# Editing an antibody Fv against a bacterial DNA-binding transcriptional regulator

The target is a bacterial DNA-binding transcriptional regulator: MKRRDTGRPATAADESARRAEAQTELARALAAVADPDQMTAFLIDLCTPAELEALADRWSVVPLLADGVSYRQVHEQTGVSVTTVGRVARSLEHGTGGYRQVLEQCRGELEQNREAALARDHSEAGPGPGDPTLRHTRGAQPATG

The starting Fv, numbered sequentially along each chain, is: VH: QVQLQESGPGLVKPSETLSLTCTVSGFSIKKYVWHWVRQAPGKGLEWLGVIRPYGRLYYNTPFTSRLTISVDTSKNQFSLKLSSVTAADTAVYYCARSDMLQFDHWGQGTLVTVSS VL: EIVLTQSPDFQSVTPKEKVTITCRASQSVLDMVHWYQQKPDQSPKLLIKHASTLNSGIPSRFSGSGSGTDFTLTINSLEAEDAATYYCQQPFSHPFTFGQGTKLEIK

Predicted complex (target, then binder):
């Protein structure tokens, strides 16, 4: 939404400063919400369905790229286009550090959850996913589970 | 300063198992993705596989029946085992870190010779 | 598997000349090509990320370009220390693969 004209034409610098201020105000609103369910409700109100889908797609790519999943396999796992995956990767490398900072914050909790799930499954699975030829002697565990 | 150091026997007999360990210092092994890459004498680089602690691992297709990569987070180490070796497995073996699929840190490399 | 074919395999070069090395992928890898430099008896060193982005600490005489299947590494004013073998690498699809290498020697 454009700001109301106050009698002086806005310059490109004035508009850039206004956009930066509006972005900061939005960031403060987002940072005020600690509960994920409340954040989901806010994002649903704030975004069109397409906008929210695009944001969620970009975030879903970040942990997978950090885990060393190839771009093609990220596409296969998430449905996110390979072109979008590539753009996220470049932002992770050359952006402001925002993805990396949030990933680090989330990584500890996410790794603990994955570790708990994998520990329950580890007694049944081989050493590596997606290759049945890798299920040799390590699969000969007792049937106590 | 992240440093990677390969260790293990430099000589392995044919049909036996090649076993190497990469010791990581200066950073937690849990935060990154770890690779093994090899280079036969006078030849190019060959990617062997990748592991993330508590995550999935992938092996290069020719090695799927012989290769095991594992991680020991308590020792900040990850390891390579390659079974049923032949002279074709003679190479310099590198451990490497990747961050967003780029190999940004490499060990010094260790030569493993497969010979009677 | 994505095959990366480099050209030339070997080149003898004079300091201050411009050097061009190519890498051709057997199928499109978008801009997902990295370049590495390996000096004799040393580990590889990352030069260029995602076809065109210079890695931190790499001299500006190095540059990269390309997308899809055709990629180029350029050294605009060769220095003696640039004598090495250069590899392209794709992280687009497993298995990750390298080109066969291009060896540069100084005349």
């Amino acid at each position: 939404m454009k700001r109301r004209d106050t009698g002086r034409p806005a310059t490109a610098a004035d508009e850039s400063a206004r956009r930066a201020e509006a972005q900061t105000e939005l960031a403060r609103a987002l940072a005020a919400v600690a509960d994920p369910d409340q954040m989901t409700a806010f994002l649903i109100d704030l975004c069109t369905p397409a906008e929210l889908e695009a944001l969620a797609d970009r975030w879903s790519v970040v942990p997978l790229l950090a885990d060393g999943v190839s771009y093609r396999q990220v596409h296969e796992q998430t449905g996110v286009s390979v072109t979008t995956v590539g753009r996220v990767a470049r932002s992770l490398e050359h952006g402001t550090g925002g993805y990396r900072q949030v990933l680090e914050q989330c990584r500890g909790e996410l790794e603990q959850n994955r570790e708990a799930a994998l520990a329950r499954d580890h007694s049944e699975a081989g050493p590596g996913p997606g290759d049945p030829t890798l299920r040799h002697t390590r699969g000969a565990q007792p049937a106590t589970g | 300063q992240v440093q990677l150091q390969e260790s293990g026997p430099g000589l392995v007999k044919p049909s036996e198992t090649l076993s190497l360990t990469c010791t990581v210092s200066g950073f937690s092994i849990k935060k990154y993705v770890w690779h093994w890459v090899r280079q036969a004498p006078g030849k190019g680089l060959e990617w062997l596989g990748v592991i993330r602690p508590y995550g999935r691992l992938y092996y290069n297709t020719p090695f799927t029946s012989r290769l095991t990569i594992s991680v020991d987070t308590s020792k900040n180490q990850f390891s390579l085992k390659l079974s049923s070796v032949t002279a074709a497995d003679t190479a310099v073996y590198y451990c490497a870190r990747s961050d967003m699929l780029q190999f940004d840190h490499w060990g010094q490399g260790t030569l493993v010779t497969v010979s009677s | 598997e994505i095959v990366l074919t480099q050209s030339p395999d070997f080149q003898s070069v004079t300091p201050k000349e411009k050097v061009t090395i190519t890498c051709r992928a057997s199928q499109s890898v978008l801009d997902m090509v990295h370049w590495y430099q390996q000096k004799p008896d040393q580990s590889p060193k990352l030069l260029i990320k995602h076809a065109s982005t210079l890695n931190s600490g790499i001299p500006s005489r190095f540059s990269g370009s390309g997308s899809g299947t055709d990629f180029t590494l350029t050294i605009n004013s060769l220095e003696a220390e640039d004598a090495a073998t250069y590899y392209c690498q794709q992280p687009f699809s497993h298995p990750f693969t390298f080109g066969q290498g291009t060896k540069l020697e100084i005349k």

All structures and binding outcomes here are computed predictions, not experimental measurements.

## VH V33W/Y58G/Y59V

VH V33W/Y58G/Y59V appears to impair predicted binding. It enlarges a CDR-H1 side chain and removes two aromatic rings from CDR-H2. Neither parent nor mutant docks convincingly, so contacts cannot explain the result.

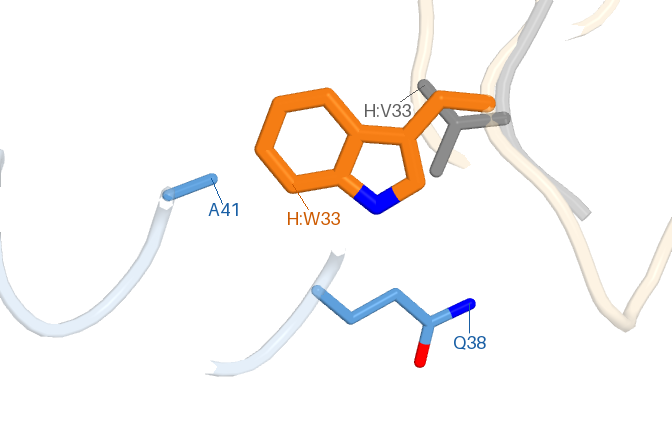
VH V33W near target Q38 and A41, with the parent overlaid on the mutant's pose, the old side chain gray, the new one orange and target residues blue. The close-ups each come from a single predicted structure, whose polar contacts are dashed; the text counts only contacts that most of the models share.

## VH V33G and VL D31I

The mutant with VH V33G and VL D31I is predicted to be affinity-lowering. It loses a small branched side chain and a negative charge, and its position on the target remains uncertain.

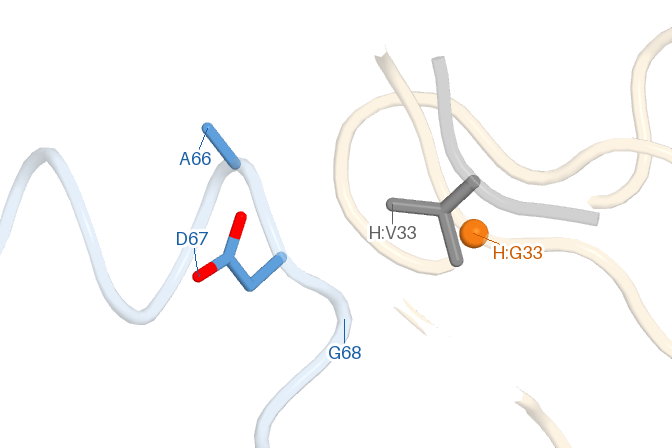
VH V33G with target A66, D67 and G68.

## VH R52F/L57A/Q102A

Were the binder to take on VH R52F/L57A/Q102A, the expected result would be weaker binding. An aromatic ring replaces a positive charge and two side chains shrink, again without a reliable pose to interpret.

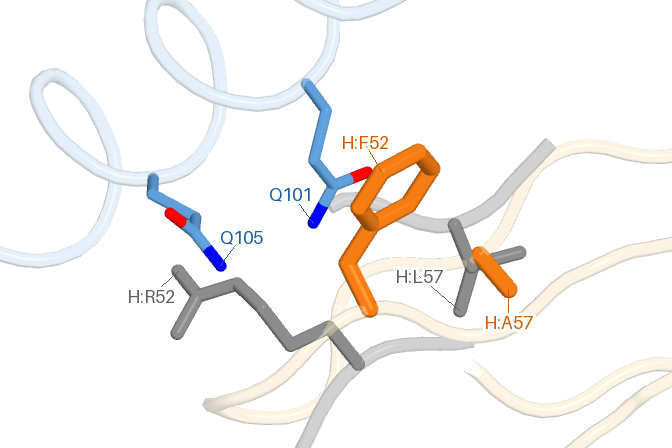
VH R52F/L57A near target Q101 and Q105, with the parent overlaid on the mutant's pose.

## VH R52Y and VL H94Q

With VH R52Y and VL H94Q, the complex is predicted to form less readily. Both new side chains can hydrogen-bond, but the placement is too uncertain to assign them partners.

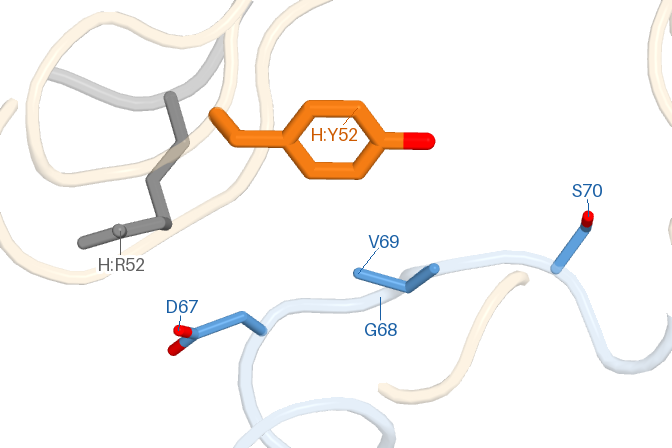
VH R52Y near target D67 to S70, with the parent overlaid on the mutant's pose.

## VH R52F/M100F

The VH R52F/M100F mutant is predicted to bind worse. Phenylalanines in CDR-H2 and CDR-H3 together yield no dependable pose, and the starting design remains the parent.

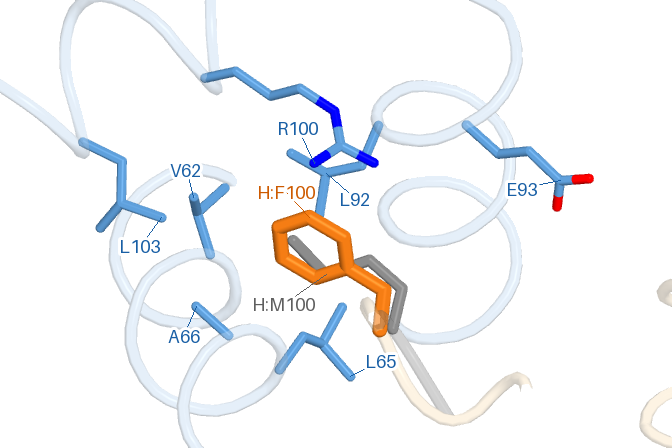
VH M100F in the double mutant, with target L65, A66, L92, R100 and L103.

## VH M100F

VH M100F alone appears to improve predicted binding, and this mutant becomes the parent. Where the methionine design has no settled position, VH F100 nestles against target L65, A66, L92, R100 and L103. A rigid ring plausibly suits this largely nonpolar patch. The previous mutant differs only by VH R52F, so that edit is unfavorable in this background.

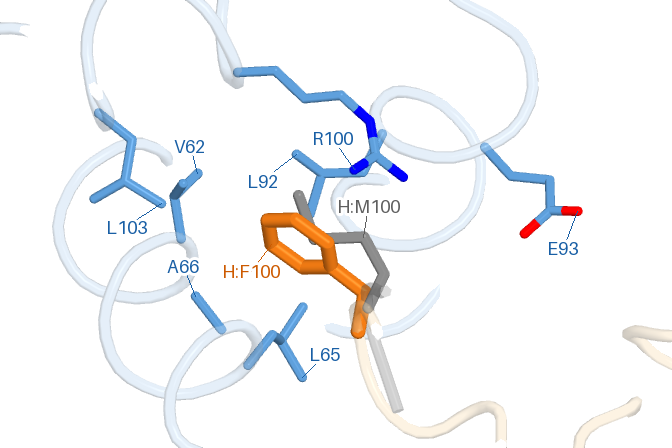
VH M100F with target L65, A66, L92, R100 and L103.

## VH Y58N and VL N55H/H94Y

The mutant with VH Y58N and VL N55H/H94Y is computed to be affinity-enhancing and is carried forward. In CDR-L3, H94 only grazes the target, whereas Y94 hydrogen-bonds to the backbone of target G68 and S70 and rests against V69 and S70. VH N58 gives up a faint contact with target Q77, and VL position 55 has no lasting contact either way.

As the pose shifts, VH R52 gains hydrogen bonds to the backbone of target D67 and G68, and VL H50 trades contact with target E93 for a hydrogen bond to Y71. The tyrosine's longer reach is a likely contributor, though no mutant isolates it.

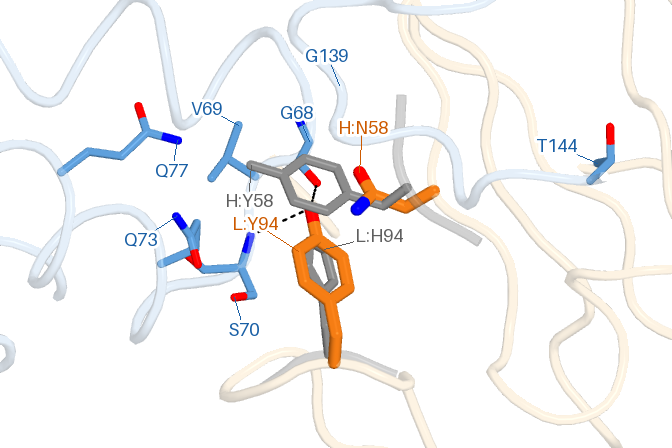
VL H94Y and VH Y58N with target G68, V69, S70, Q73 and Q77.

## VH R56D

Were the binder to adopt VH R56D, predicted binding would stay about the same, so the parent is kept. Neither side chain engages the target consistently, which may explain why reversing this CDR-H2 charge is tolerated. The shifted pose adds a hydrogen bond from VH Y54 to target E111 and contact between VL H50 and target E93, without net benefit.

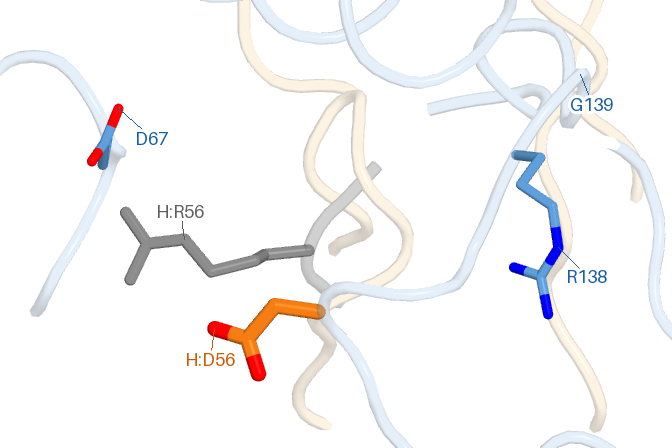
VH R56D with target D67, R138 and G139.

## VL P91I/S93D

With VL P91I/S93D, the complex is predicted to form more readily, and both CDR-L3 edits are kept. VL position 91 exchanges a backbone hydrogen bond with target Y71 for packing against it. VL D93 preserves serine's contact with target R72 and adds a salt bridge, while the pose moves and VH L101 loses target V69. Charge pairing and nonpolar contact may both help.

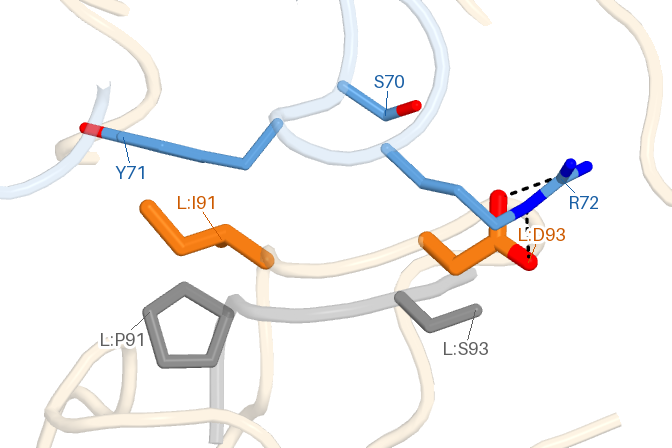
VL P91I/S93D with target S70, Y71 and R72.

## VH D99S and VL L30F/H50K

The mutant with VH D99S and VL L30F/H50K is predicted to bind about as well, and the parent stays. VH S99 loses the salt bridge to target R100, while VL F30 meets target V82 as leucine does. VL K50 replaces a hydrogen bond to target Y71 with glancing contacts. The lost bonds may be dispensable, or the edits may offset one another.

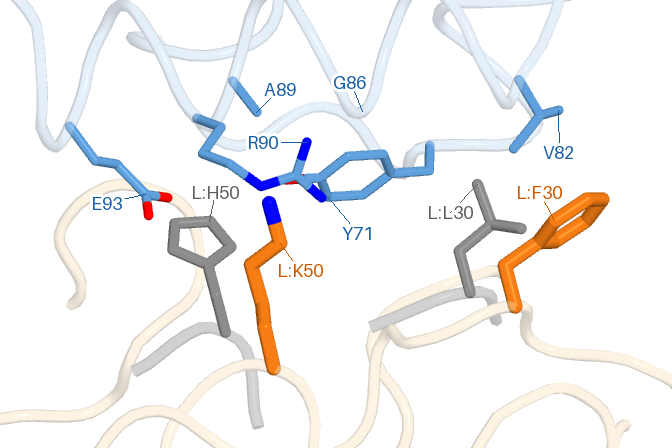
VL L30F/H50K with target Y71, V82, R90 and E93.

## VH V33G and VL I91Y

VH V33G with VL I91Y appears to impair predicted binding severely. Glycine removes valine's packing against target D67 and G68, while VL Y91 still lies against target Y71. The pose shifts, and despite some new contacts, hydrogen bonds from VH R52 to target G68 and from VL H50 to target Y71 disappear. A gap at VH 33 is one plausible cause, and bulk at VL 91 another.

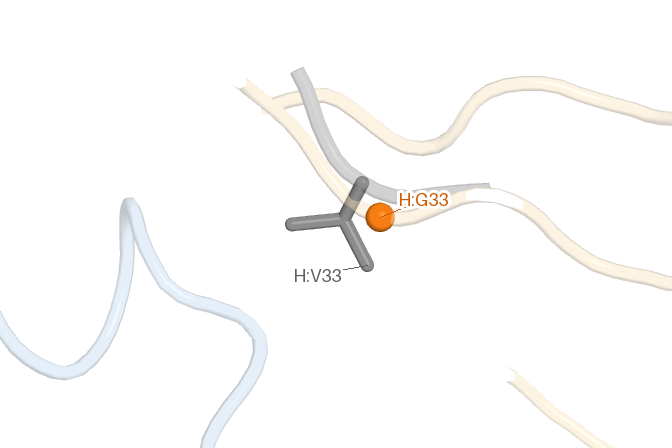
VH V33G, with the parent overlaid on the mutant's pose and no target residue near enough to draw.

## VH V33H

Mutant VH V33H is predicted to be strongly affinity-lowering. Histidine keeps contact with target D67 and even hydrogen-bonds to its backbone, but loses G68. In the altered pose, VL Y94 also parts from target V69. This single edit suggests that valine's compact fit matters more than an added hydrogen bond, consistent with the earlier glycine and tryptophan mutants.

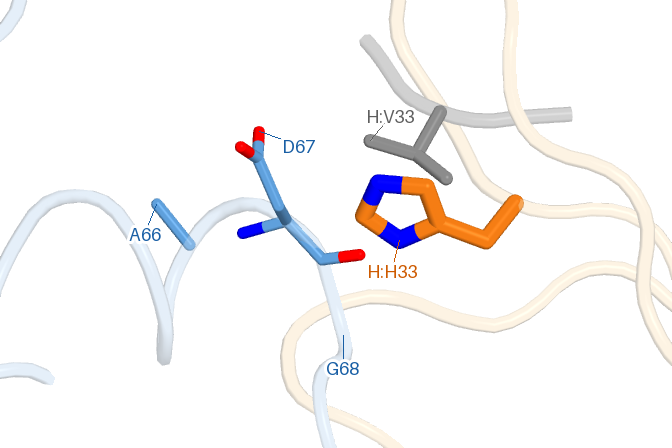
VH V33H with target A66, D67 and G68.

## VH Y54D and VL I91L

Were the binder to take on VH Y54D and VL I91L, predicted binding would improve, so this mutant becomes the parent. Yet both positions lose contact: VH D54 gives up tyrosine's packing against target E111 and R114, and VL L91 only brushes target S70 and Y71.

The gain may come from the shifted pose. Although VL H50 loses its hydrogen bond to target Y71, VH L101 regains target V69, and the previously idle VH R56 now lies against target D67 and forms a salt bridge with it.

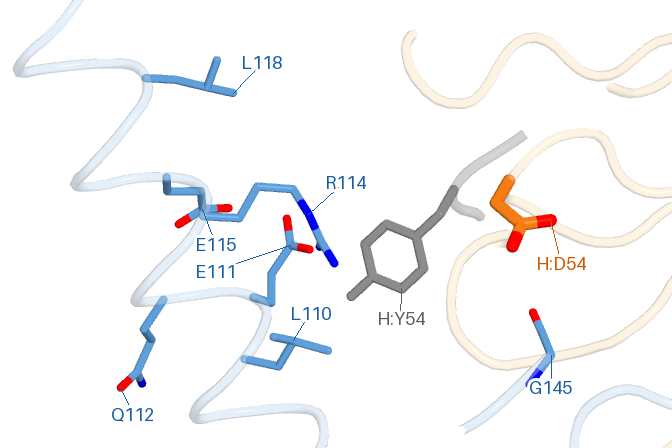
VH Y54D with target L110, E111, R114 and E115.

## VH F100M and VL K49L

With VH F100M and VL K49L, the complex is predicted to form far less readily. Methionine retains target A66, L92 and R100 but misses V62, L65 and L103. Leucine at VL framework position 49 loses both packing and a salt bridge with target E93. Either loss could matter, and the first agrees with the earlier benefit of phenylalanine.

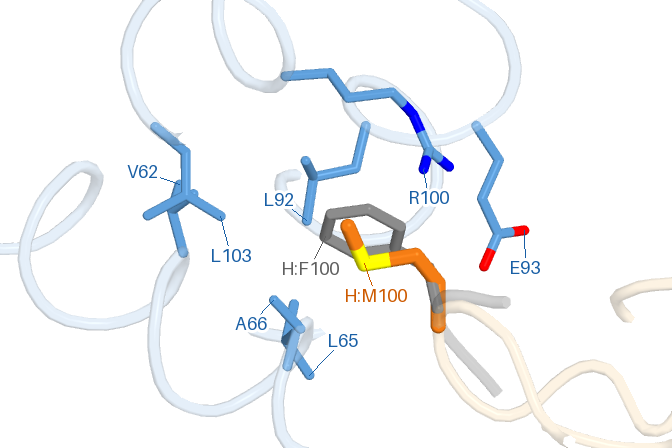
VH F100M with target V62, L65, A66, L92, R100 and L103.

## VH R56T and VL F96L

The mutant with VH R56T and VL F96L is predicted to bind far worse. Threonine loses the packing and salt bridge with target D67, and leucine loses the ring's contact with target S70. VL Y94 also drops its hydrogen bond to that serine's backbone. VH R56 was replaceable while unengaged and may matter now that it has a partner, but the VL edit could equally be responsible.

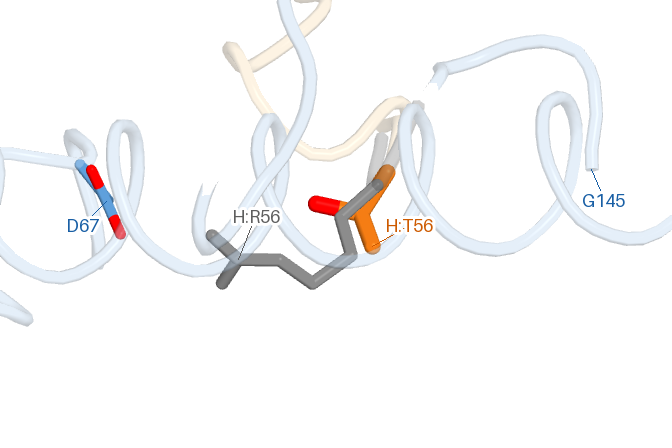
VH R56T with target D67 and G145.

## VH F100K and VL S52L/F96S

VH F100K with VL S52L/F96S appears to weaken predicted binding greatly. Lysine forms a salt bridge with target E93, but abandons most of the nonpolar patch and approaches the like charge of target R100. VL L52 loses a slight contact with target R90, VL S96 loses target S70, and VH R52 loses its hydrogen bonds to the target backbone. The new charge pair probably cannot repay these combined losses.

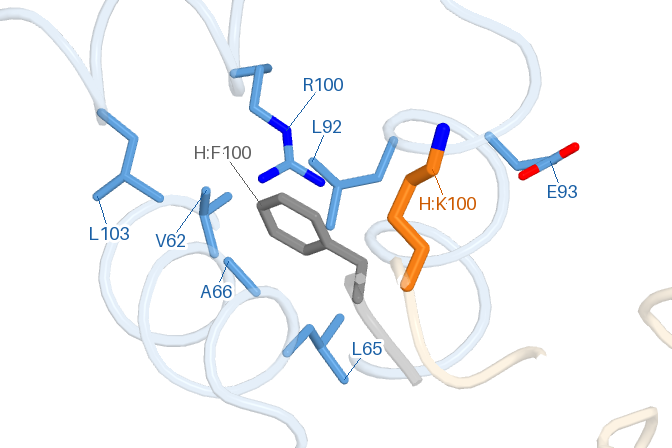
VH F100K with target L65, L92, E93, R100 and L103.

## The resulting design and the target's preferences

The best design carries VH Y54D/Y58N/M100F and VL N55H/P91L/S93D/H94Y. It is predicted to bind far better than the start, through a confidently modelled interface.

Its sequence is: VH: QVQLQESGPGLVKPSETLSLTCTVSGFSIKKYVWHWVRQAPGKGLEWLGVIRPDGRLNYNTPFTSRLTISVDTSKNQFSLKLSSVTAADTAVYYCARSDFLQFDHWGQGTLVTVSS VL: EIVLTQSPDFQSVTPKEKVTITCRASQSVLDMVHWYQQKPDQSPKLLIKHASTLHSGIPSRFSGSGSGTDFTLTINSLEAEDAATYYCQQLFDYPFTFGQGTKLEIK

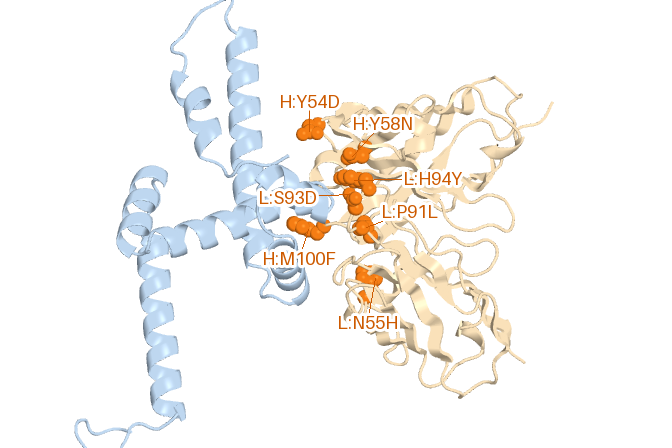
The whole final complex, with the target pale blue, the binder pale orange and side chains that differ from the start as orange spheres.

The predictions most clearly favor phenylalanine at VH 100, against the nonpolar patch around target L65, L92 and L103, and a compact valine at VH 33, beside target D67 and G68. They also favor arginine at VH 52, which hydrogen-bonds to the backbone of those same two residues.

Evidence from combined edits supports a positive VH R56 opposite target D67, aromatic VL Y94 and F96 around target S70, an acidic VL D93 beside target R72, and a positive VL K49 opposite target E93. VL D93 keeps its packing in the final model, though not its salt bridge. VH L101 and VL M32 and F92 cover target Y71, but their alternatives are untested.

The predictions disfavor emptying or enlarging VH 33, placing aromatics at VH 52, and putting a flexible or charged side chain at VH 100. On this surface, a new hydrogen bond or salt bridge appears to be a poor trade for well-fitted packing at VH 33 or VH 100.